# Designing a minibinder against a bacterial DinB-like domain

Target, a DinB-like domain-containing protein from Bacteria: MNEVERILDQLKRAFEGNAWHGPAVEEVLADVTAEQAAAKPIPDAHSIWELTLHIAAWESAGTRRLRGDRAQLTPEEDYPPVTDTSEAAWQETRNHLERTHEEFQQEISKLQDSQLDEPVLESMSSVYRTLHGIIQHDLYHAGQIAILKKAF

Starting minibinder, 81 residues: MPTIIDTFKNPEDLLDLFYAQYEVYYSASANDPDDPNFPDNPFSFEMFQSLFNKAVDLKDGDTDEFEEIVDRLLTLLLVDP

Structure prediction before any mutation:
Amino acid sequence: MNEVERILDQLKRAFEGNAWHGPAVEEVLADVTAEQAAAKPIPDAHSIWELTLHIAAWESAGTRRLRGDRAQLTPEEDYPPVTDTSEAAWQETRNHLERTHEEFQQEISKLQDSQLDEPVLESMSSVYRTLHGIIQHDLYHAGQIAILKKAF
Amino acid sequence: MPTIIDTFKNPEDLLDLFYAQYEVYYSASANDPDDPNFPDNPFSFEMFQSLFNKAVDLKDGDTDEFEEIVDRLLTLLLVDP
Repeated sequence: MNEVERILDQLKRAFEGNAWHGPAVEEVLADVTAEQAAAKPIPDAHSIWELTLHIAAWESAGTRRLRGDRAQLTPEEDYPPVTDTSEAAWQETRNHLERTHEEFQQEISKLQDSQLDEPVLESMSSVYRTLHGIIQHDLYHAGQIAILKKAF
Repeated sequence: MPTIIDTFKNPEDLLDLFYAQYEVYYSASANDPDDPNFPDNPFSFEMFQSLFNKAVDLKDGDTDEFEEIVDRLLTLLLVDP
């Protein structure tokens, strides 16, 4: 198994399940309702919905950087606002996250191991560090969501 | 003044989740420098480790001290600087 395949395996575990530590993104979100996602039981913390969009934003940033877009996220891109809090909107957020994750996996699968030590773009971190950083980011925020779920 | 821990019915149930976050921090080999919310502060990791170890030591002890430590962990993990 080459290194790109090992990275894809780690991304799948962090997002879909069988993570080494803590719950995966999909596992932690599976039973979250729109009401729970929108709630802010801790006013100074992000909601589950905001964290979900933030996870999607950074997997999308990964895809964009692999395609040549520097993806230097504005605050609104980093934490997109939640305005429609209906169950339908929550399902659309979940669908968006799934599509974003599938697209990111597809872009990673196009890489060769020889690209991993190269900067993802000029003056940026290597492809290797960028991809592992996003994987760790997925796990970190899934852990925050798991903690927030205990407030319900 | 309400504290973060007052939001949680069973703060002992958080210890396994804190351990998972500790492992993510400890195992992180690289941070994306473009993610302003990714935790890469070395003092935060050392503070987290110290607080987590105290919480484990206190869970069968003084409830007020245990809850104070858990509240600090929740602040560290959930409240952006």

No binding has been measured for anything described here; the structures and the effects of every mutation are computed.

## Across the interface: loop, N-terminal segment and helices

The first mutant, D35H, changes a residue in the binder's long loop. In the current lead, which for now is the starting design, D35 makes no steady contact with the target. The mutant comes out level with the lead in the prediction, so the lead stays. H35 gains only a glancing contact with target G133, probably too little to matter.

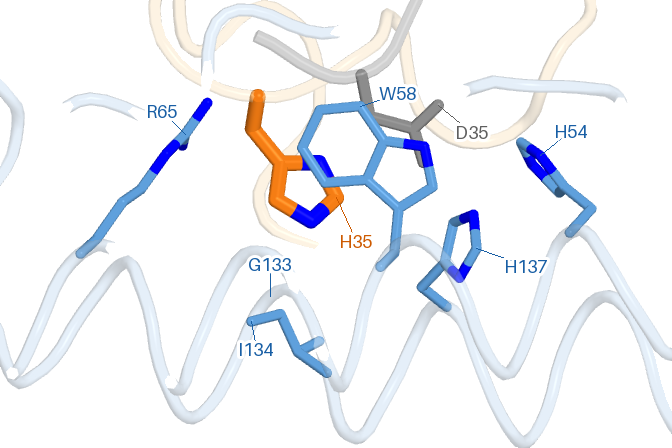
Close-up of D35H, with the old side chain in gray, the new one in orange and target residues including H54, W58, G133 and H137 in blue. Only one of the repeated predictions is pictured each time, with dashes for its possible hydrogen bonds; the description keeps to bonds found in a majority of the models.

The next mutant, F8M+L17F, alters two greasy contacts. Binder F8, near the N-terminus, lies against target I42, I147, K150 and A151; binder L17, in helix 1, sits against A146, I147 and K150. The pair falls far behind in the prediction and is dropped. M8 keeps only K150, F17 loses A146, and the binder settles differently on the target, with L14 and F18 losing their contacts. A likely reason is that the larger ring at 17 does not fit where leucine did, but this mutant cannot divide the blame between its two mutations.

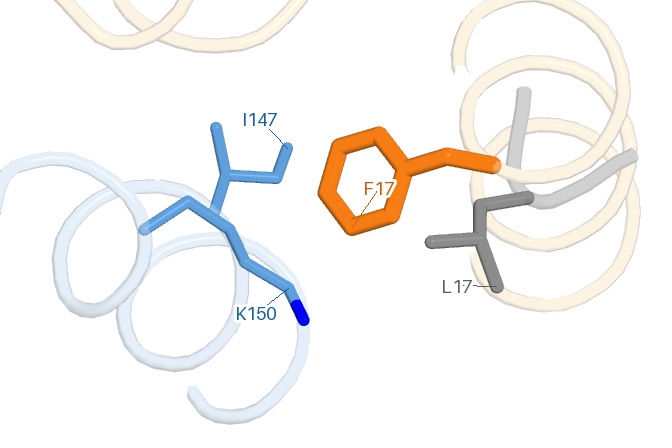
Close-up of L17F from the double mutant, with target I147 and K150.

L77G is in helix 3, where the backbone of binder L77 hydrogen-bonds to target Q144. This mutant also comes out far behind in the prediction, and the lead is unchanged. The model no longer places residue 77 reliably against the target. Glycine is flexible and has no side chain, so it may loosen the helix that holds this edge in place.

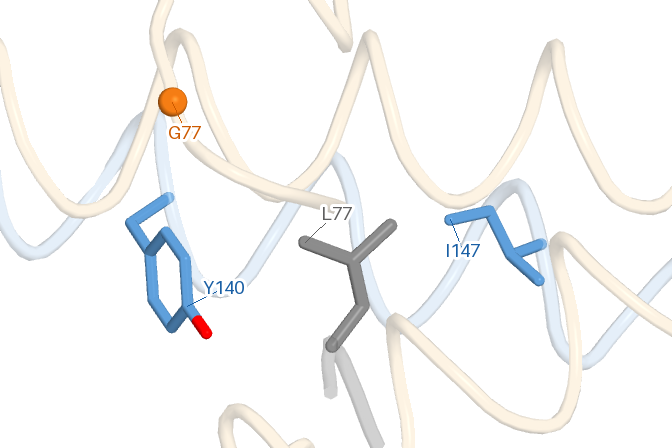
Close-up of L77G, with target Y140 and I147.

In F38L, the mutation returns to the long loop, where binder F38 just grazes target G133. The prediction puts this mutant level with the lead, which is kept. L38 has no steady contact, while binder D32 gains a salt bridge with target R129. The small loss and the new charge pairing may offset each other.

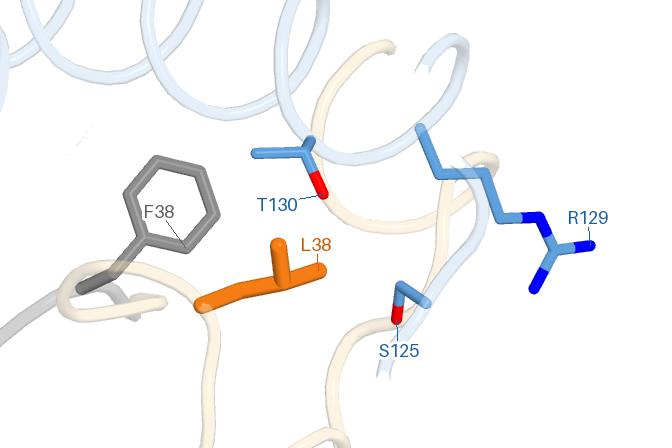
Close-up of F38L, with target S125, R129 and T130.

L17F is now tried alone. The leucine still sits against target A146, I147 and K150 in the lead. On its own the mutation lands far behind in the prediction, and L17 stays. F17 keeps I147 and K150 but loses A146, and the binder again shifts: T7 lets go of P41 and A151, and F8 of I42. This single mutation is therefore enough for a large predicted loss, most likely because phenylalanine is too bulky here. The effect of F8M remains unknown.

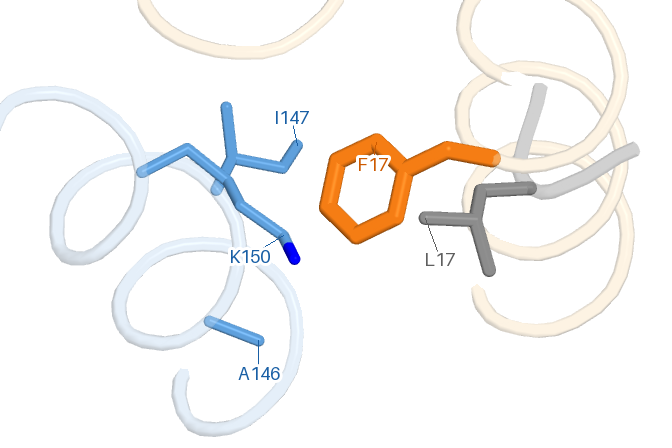
Close-up of L17F alone, with target A146, I147 and K150.

## Helix 1 and the loop that follows it

The mutant Y25M+P33Y changes one residue in helix 1 and one in the long loop. Neither binder Y25 nor binder P33 has a steady contact with the target. Together the mutations come out ahead in the prediction, and this mutant becomes the current lead. M25 now lies against target Y140, and Y33 against H132 and Q136. Two idle positions have gained contacts, with Y33 offering a broad aromatic face, though the gain cannot yet be assigned to either one.

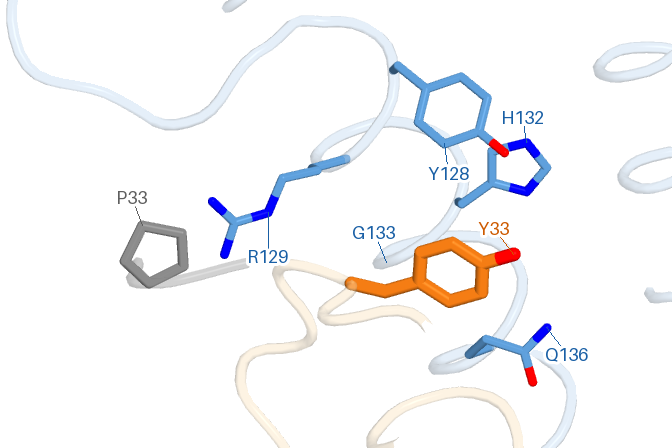
Close-up of P33Y, with target Y128, R129, H132, G133 and Q136.

One turn earlier in helix 1, V24L enlarges a greasy residue that rests on target L139 and Y140. It finishes level with the lead in the prediction and is not carried forward. L24 keeps L139 and trades Y140 for H21, while binder L78 loses its contact with L148. One greasy side chain has replaced another, with contacts exchanged rather than clearly added.

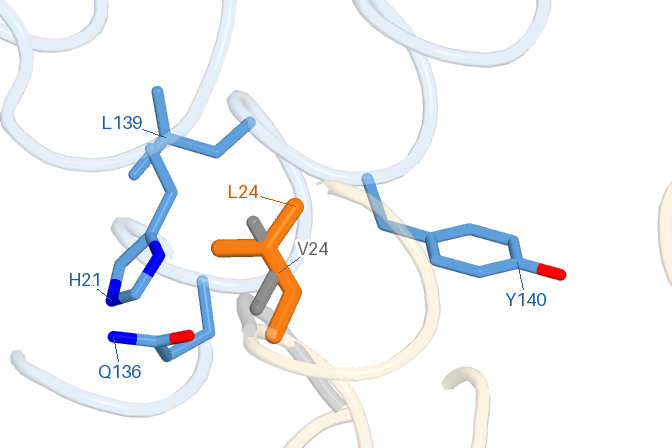
Close-up of V24L, with target H21, Q136, L139 and Y140.

## The N-terminal segment

In T7N, the mutation replaces a small residue that sits against target P41 and A151. The mutant is about level with the lead in the prediction, so T7 remains. N7 reaches P41, I42, K150 and A151, but only lightly. Both side chains are small and polar, which may be why the swap matters so little.

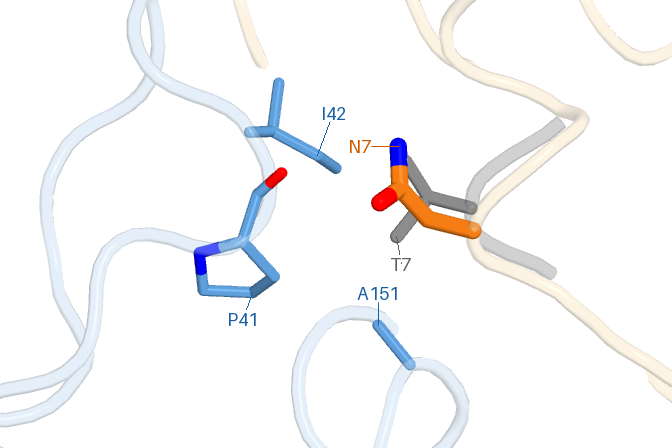
Close-up of T7N, with target P41, I42 and A151.

F8Y affects the neighboring aromatic residue, whose ring lies against target I42, I147, K150 and A151. This mutant comes out ahead in the prediction and becomes the current lead. Y8 keeps all four contacts, and its side chain adds a hydrogen bond to the backbone of I147, even as binder L78 loses L148. Tyrosine is phenylalanine with a hydroxyl group, so the likely benefit is one polar bond gained without giving up the greasy contact.

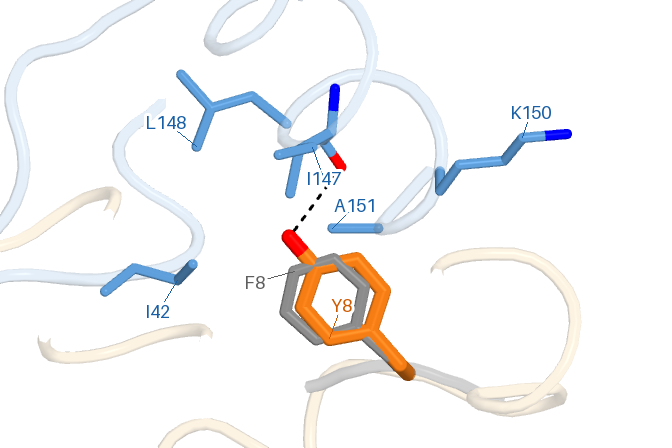
Close-up of F8Y, with target I42, I147, L148, K150 and A151.

## Position 24 and the long loop

V24I tests the same helix 1 position in the new lead, where V24 touches target Q136, L139 and Y140. The prediction again shows no real difference, and valine stays. I24 keeps all three contacts, and binder L78 regains L148. The extra carbon seems to find nothing new to hold.

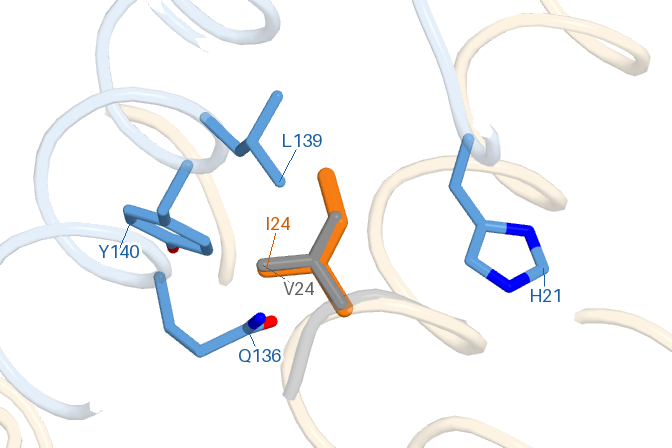
Close-up of V24I, with target H21, Q136, L139 and Y140.

Y33Q replaces the loop tyrosine, which now rests against target Y128, H132 and Q136. It comes out behind in the prediction, and the lead keeps Y33. Q33 has no steady contact with the target. Nearby, the backbone of binder D32 loses its hydrogen bond to R129, while Q21 and V24 each lose a contact; new ones from F38 to H137 and L78 to L148 do not make up the difference. Glutamine lacks the aromatic ring, which is probably what the target's side chains were resting on.

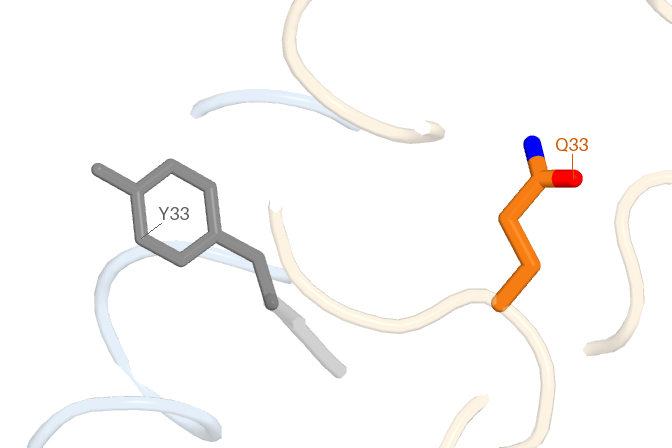
Close-up of Y33Q, where no target residue is close enough to be drawn.

The mutant S27E+D35H changes a helix 1 serine that only brushes target Q136 and a loop aspartate that lies against H137. The pair is level with the lead in the prediction and is set aside. E27 hydrogen-bonds to H21 and rests on Q136, and H35 touches Q136 as well as H137, but binder N37 loses H141. The contacts look richer overall and do not explain why there is no gain.

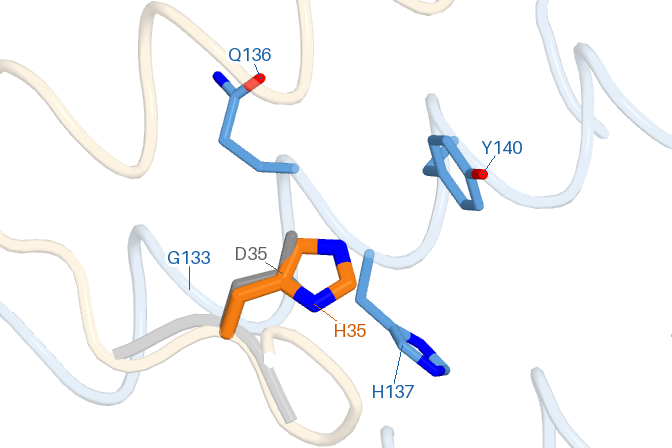
Close-up of D35H from the double mutant, with target G133, Q136, H137 and Y140.

Y33N+D35E alters the same loop at two points: Y33, against target Y128, H132 and Q136, and D35, against H137. This mutant comes out behind in the prediction, so both original residues stay. N33 keeps only Q136, through a hydrogen bond, while E35 forms a salt bridge with R65. Binder P36 gains G133 and I134, but D34 loses its contact with S125 and its backbone pairing with R129. Losing the aromatic ring is a plausible cause, since Y33Q also fell behind, though the share due to D35E is unresolved.

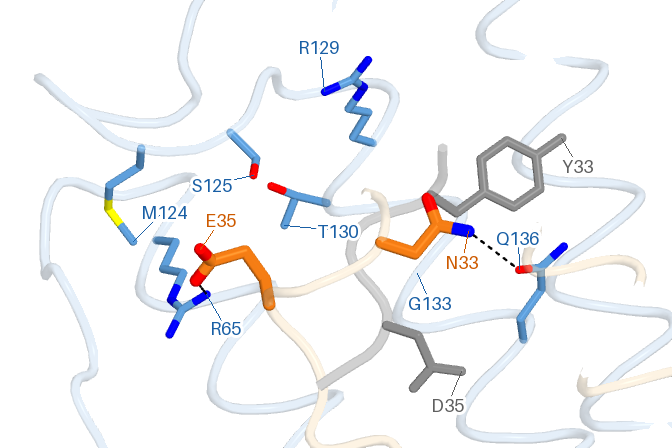
Close-up of Y33N and D35E, with target R65, S125, R129 and Q136.

L17G+D34K joins a helix 1 mutation to one in the loop. L17 holds target A146, I147 and K150. D34 hydrogen-bonds to S125, lies against S125 and R129, and pairs backbone to backbone with R129. The mutant drops far behind in the prediction and is rejected. G17 only skims I147, and K34 only skims R129; new contacts from binder F38 to W58, G133 and I134 do not rescue it. One mutation removes a greasy side chain and the other sets a positive charge near an arginine, so either could hurt, and the two cannot be separated.

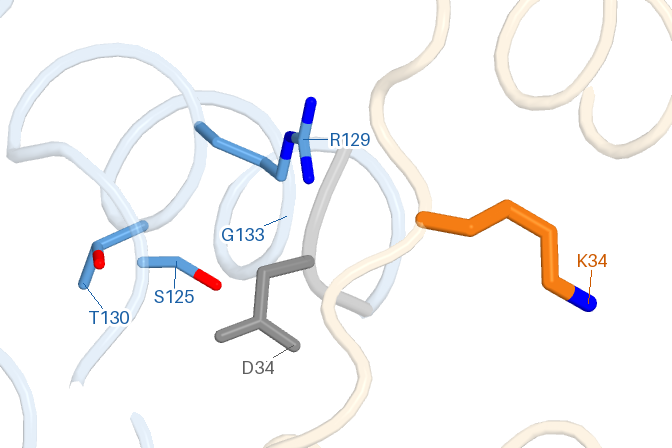
Close-up of D34K, with target S125, R129, T130 and G133.

D35H is tried again by itself, now in a lead where D35 lies against target H137. It is level in the prediction, as it was in the starting design, and D35 stays. H35 keeps H137 and adds Q136; binder V24 gains H21, but N37 loses H141. The gains and the loss may roughly cancel.

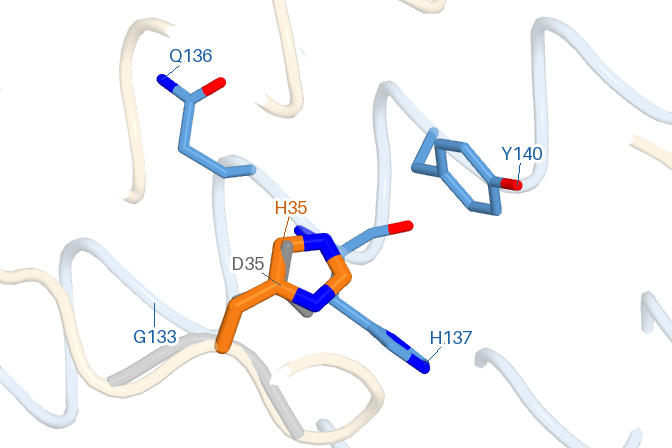
Close-up of D35H alone, with target G133, Q136, H137 and Y140.

## Helix 3 and the start of the long loop

L77F returns to helix 3, where the backbone of L77 hydrogen-bonds to target Y140 and Q144. The larger residue comes out behind in the prediction, leaving leucine in the lead. F77 lies against Y140, G143, Q144 and I147, yet its backbone keeps only the bond to Q144. Binder Q21 also loses its side-chain hydrogen bond to the backbone of Y140, and V24 loses Q136 and Y140. The added bulk probably crowds its neighbors.

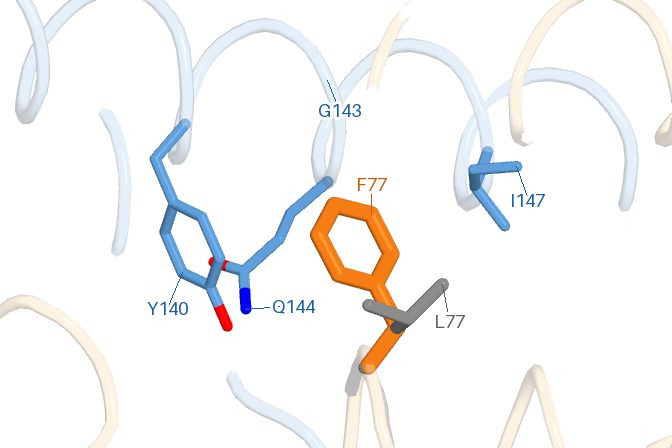
Close-up of L77F, with target Y140, G143, Q144 and I147.

D32P is at the start of the long loop. D32 reaches target R129 twice, through a backbone hydrogen bond and a salt bridge. The mutant comes out behind in the prediction, and D32 is kept. P32 rests on Q136 instead, both links to R129 are gone, and the binder shifts, costing Y8 its contact with I147 and Y33 its contact with H132. Proline is rigid and uncharged, so either the backbone or the charge could be responsible.

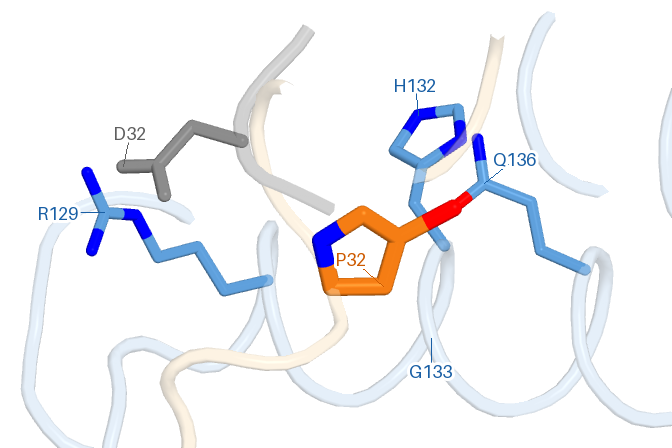
Close-up of D32P, with target R129, H132, G133 and Q136.

D32G also removes the charge from D32, which has the same two links to target R129. This time the prediction is level with the lead, which does not change. G32 loses the salt bridge but keeps the backbone hydrogen bond. Set beside D32P, this suggests that the backbone link and an undisturbed loop matter more than the charge.

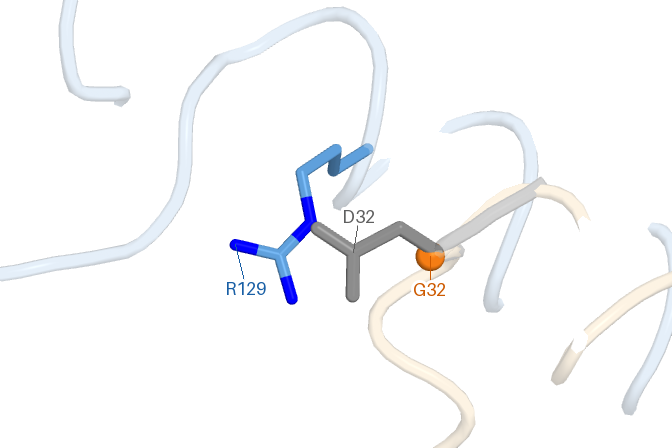
Close-up of D32G, with target R129.

## The overall best

The best design is the lead carrying Y25M+P33Y and F8Y, and it comes out far ahead of the starting design in the prediction.

Best design: MPTIIDTYKNPEDLLDLFYAQYEVMYSASANDYDDPNFPDNPFSFEMFQSLFNKAVDLKDGDTDEFEEIVDRLLTLLLVDP

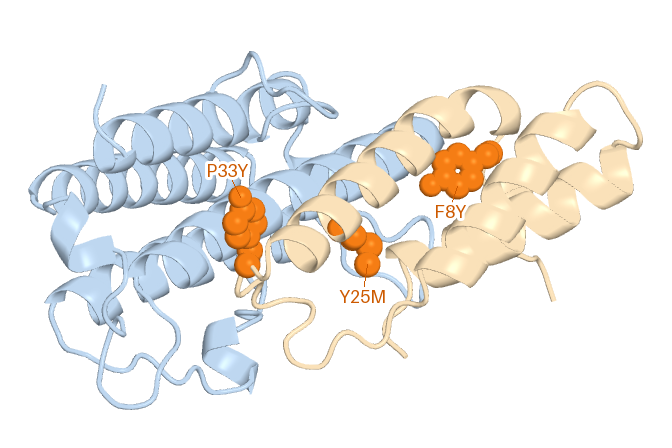
The whole final complex, with the target in pale blue, the binder in pale orange and the side chains that differ from the start as orange spheres.

## What this target wants from a binder

The predictions favor a greasy N-terminal segment and helix 1 set against target I42, A146, I147, K150 and A151. Position 17 wants leucine: phenylalanine alone costs a great deal, and glycine did badly in a pair. Position 8 favors tyrosine, which combines an aromatic face with a polar bond to the backbone of I147.

In the long loop, position 33 favors tyrosine against Y128, H132 and Q136. Glutamine there falls behind, as does asparagine when paired with D35E. Position 32 should keep its backbone bond to R129, so proline is best avoided, while glycine is tolerated. An acidic residue at 34 suits S125 and R129, but lysine was tried only alongside L17G, so that lesson is tentative.

In helix 3, position 77 favors leucine over both glycine and phenylalanine. Position 24 accepts valine, leucine or isoleucine. T7N, D35H and F38L change little, though F38L was tried only in the starting design. Methionine at 25 arrived together with Y33, so its own worth is unknown.

More contacts did not always bring a better prediction: L77F and S27E+D35H both added some without a gain. The safer course is to fill idle positions while leaving the contacts around them undisturbed.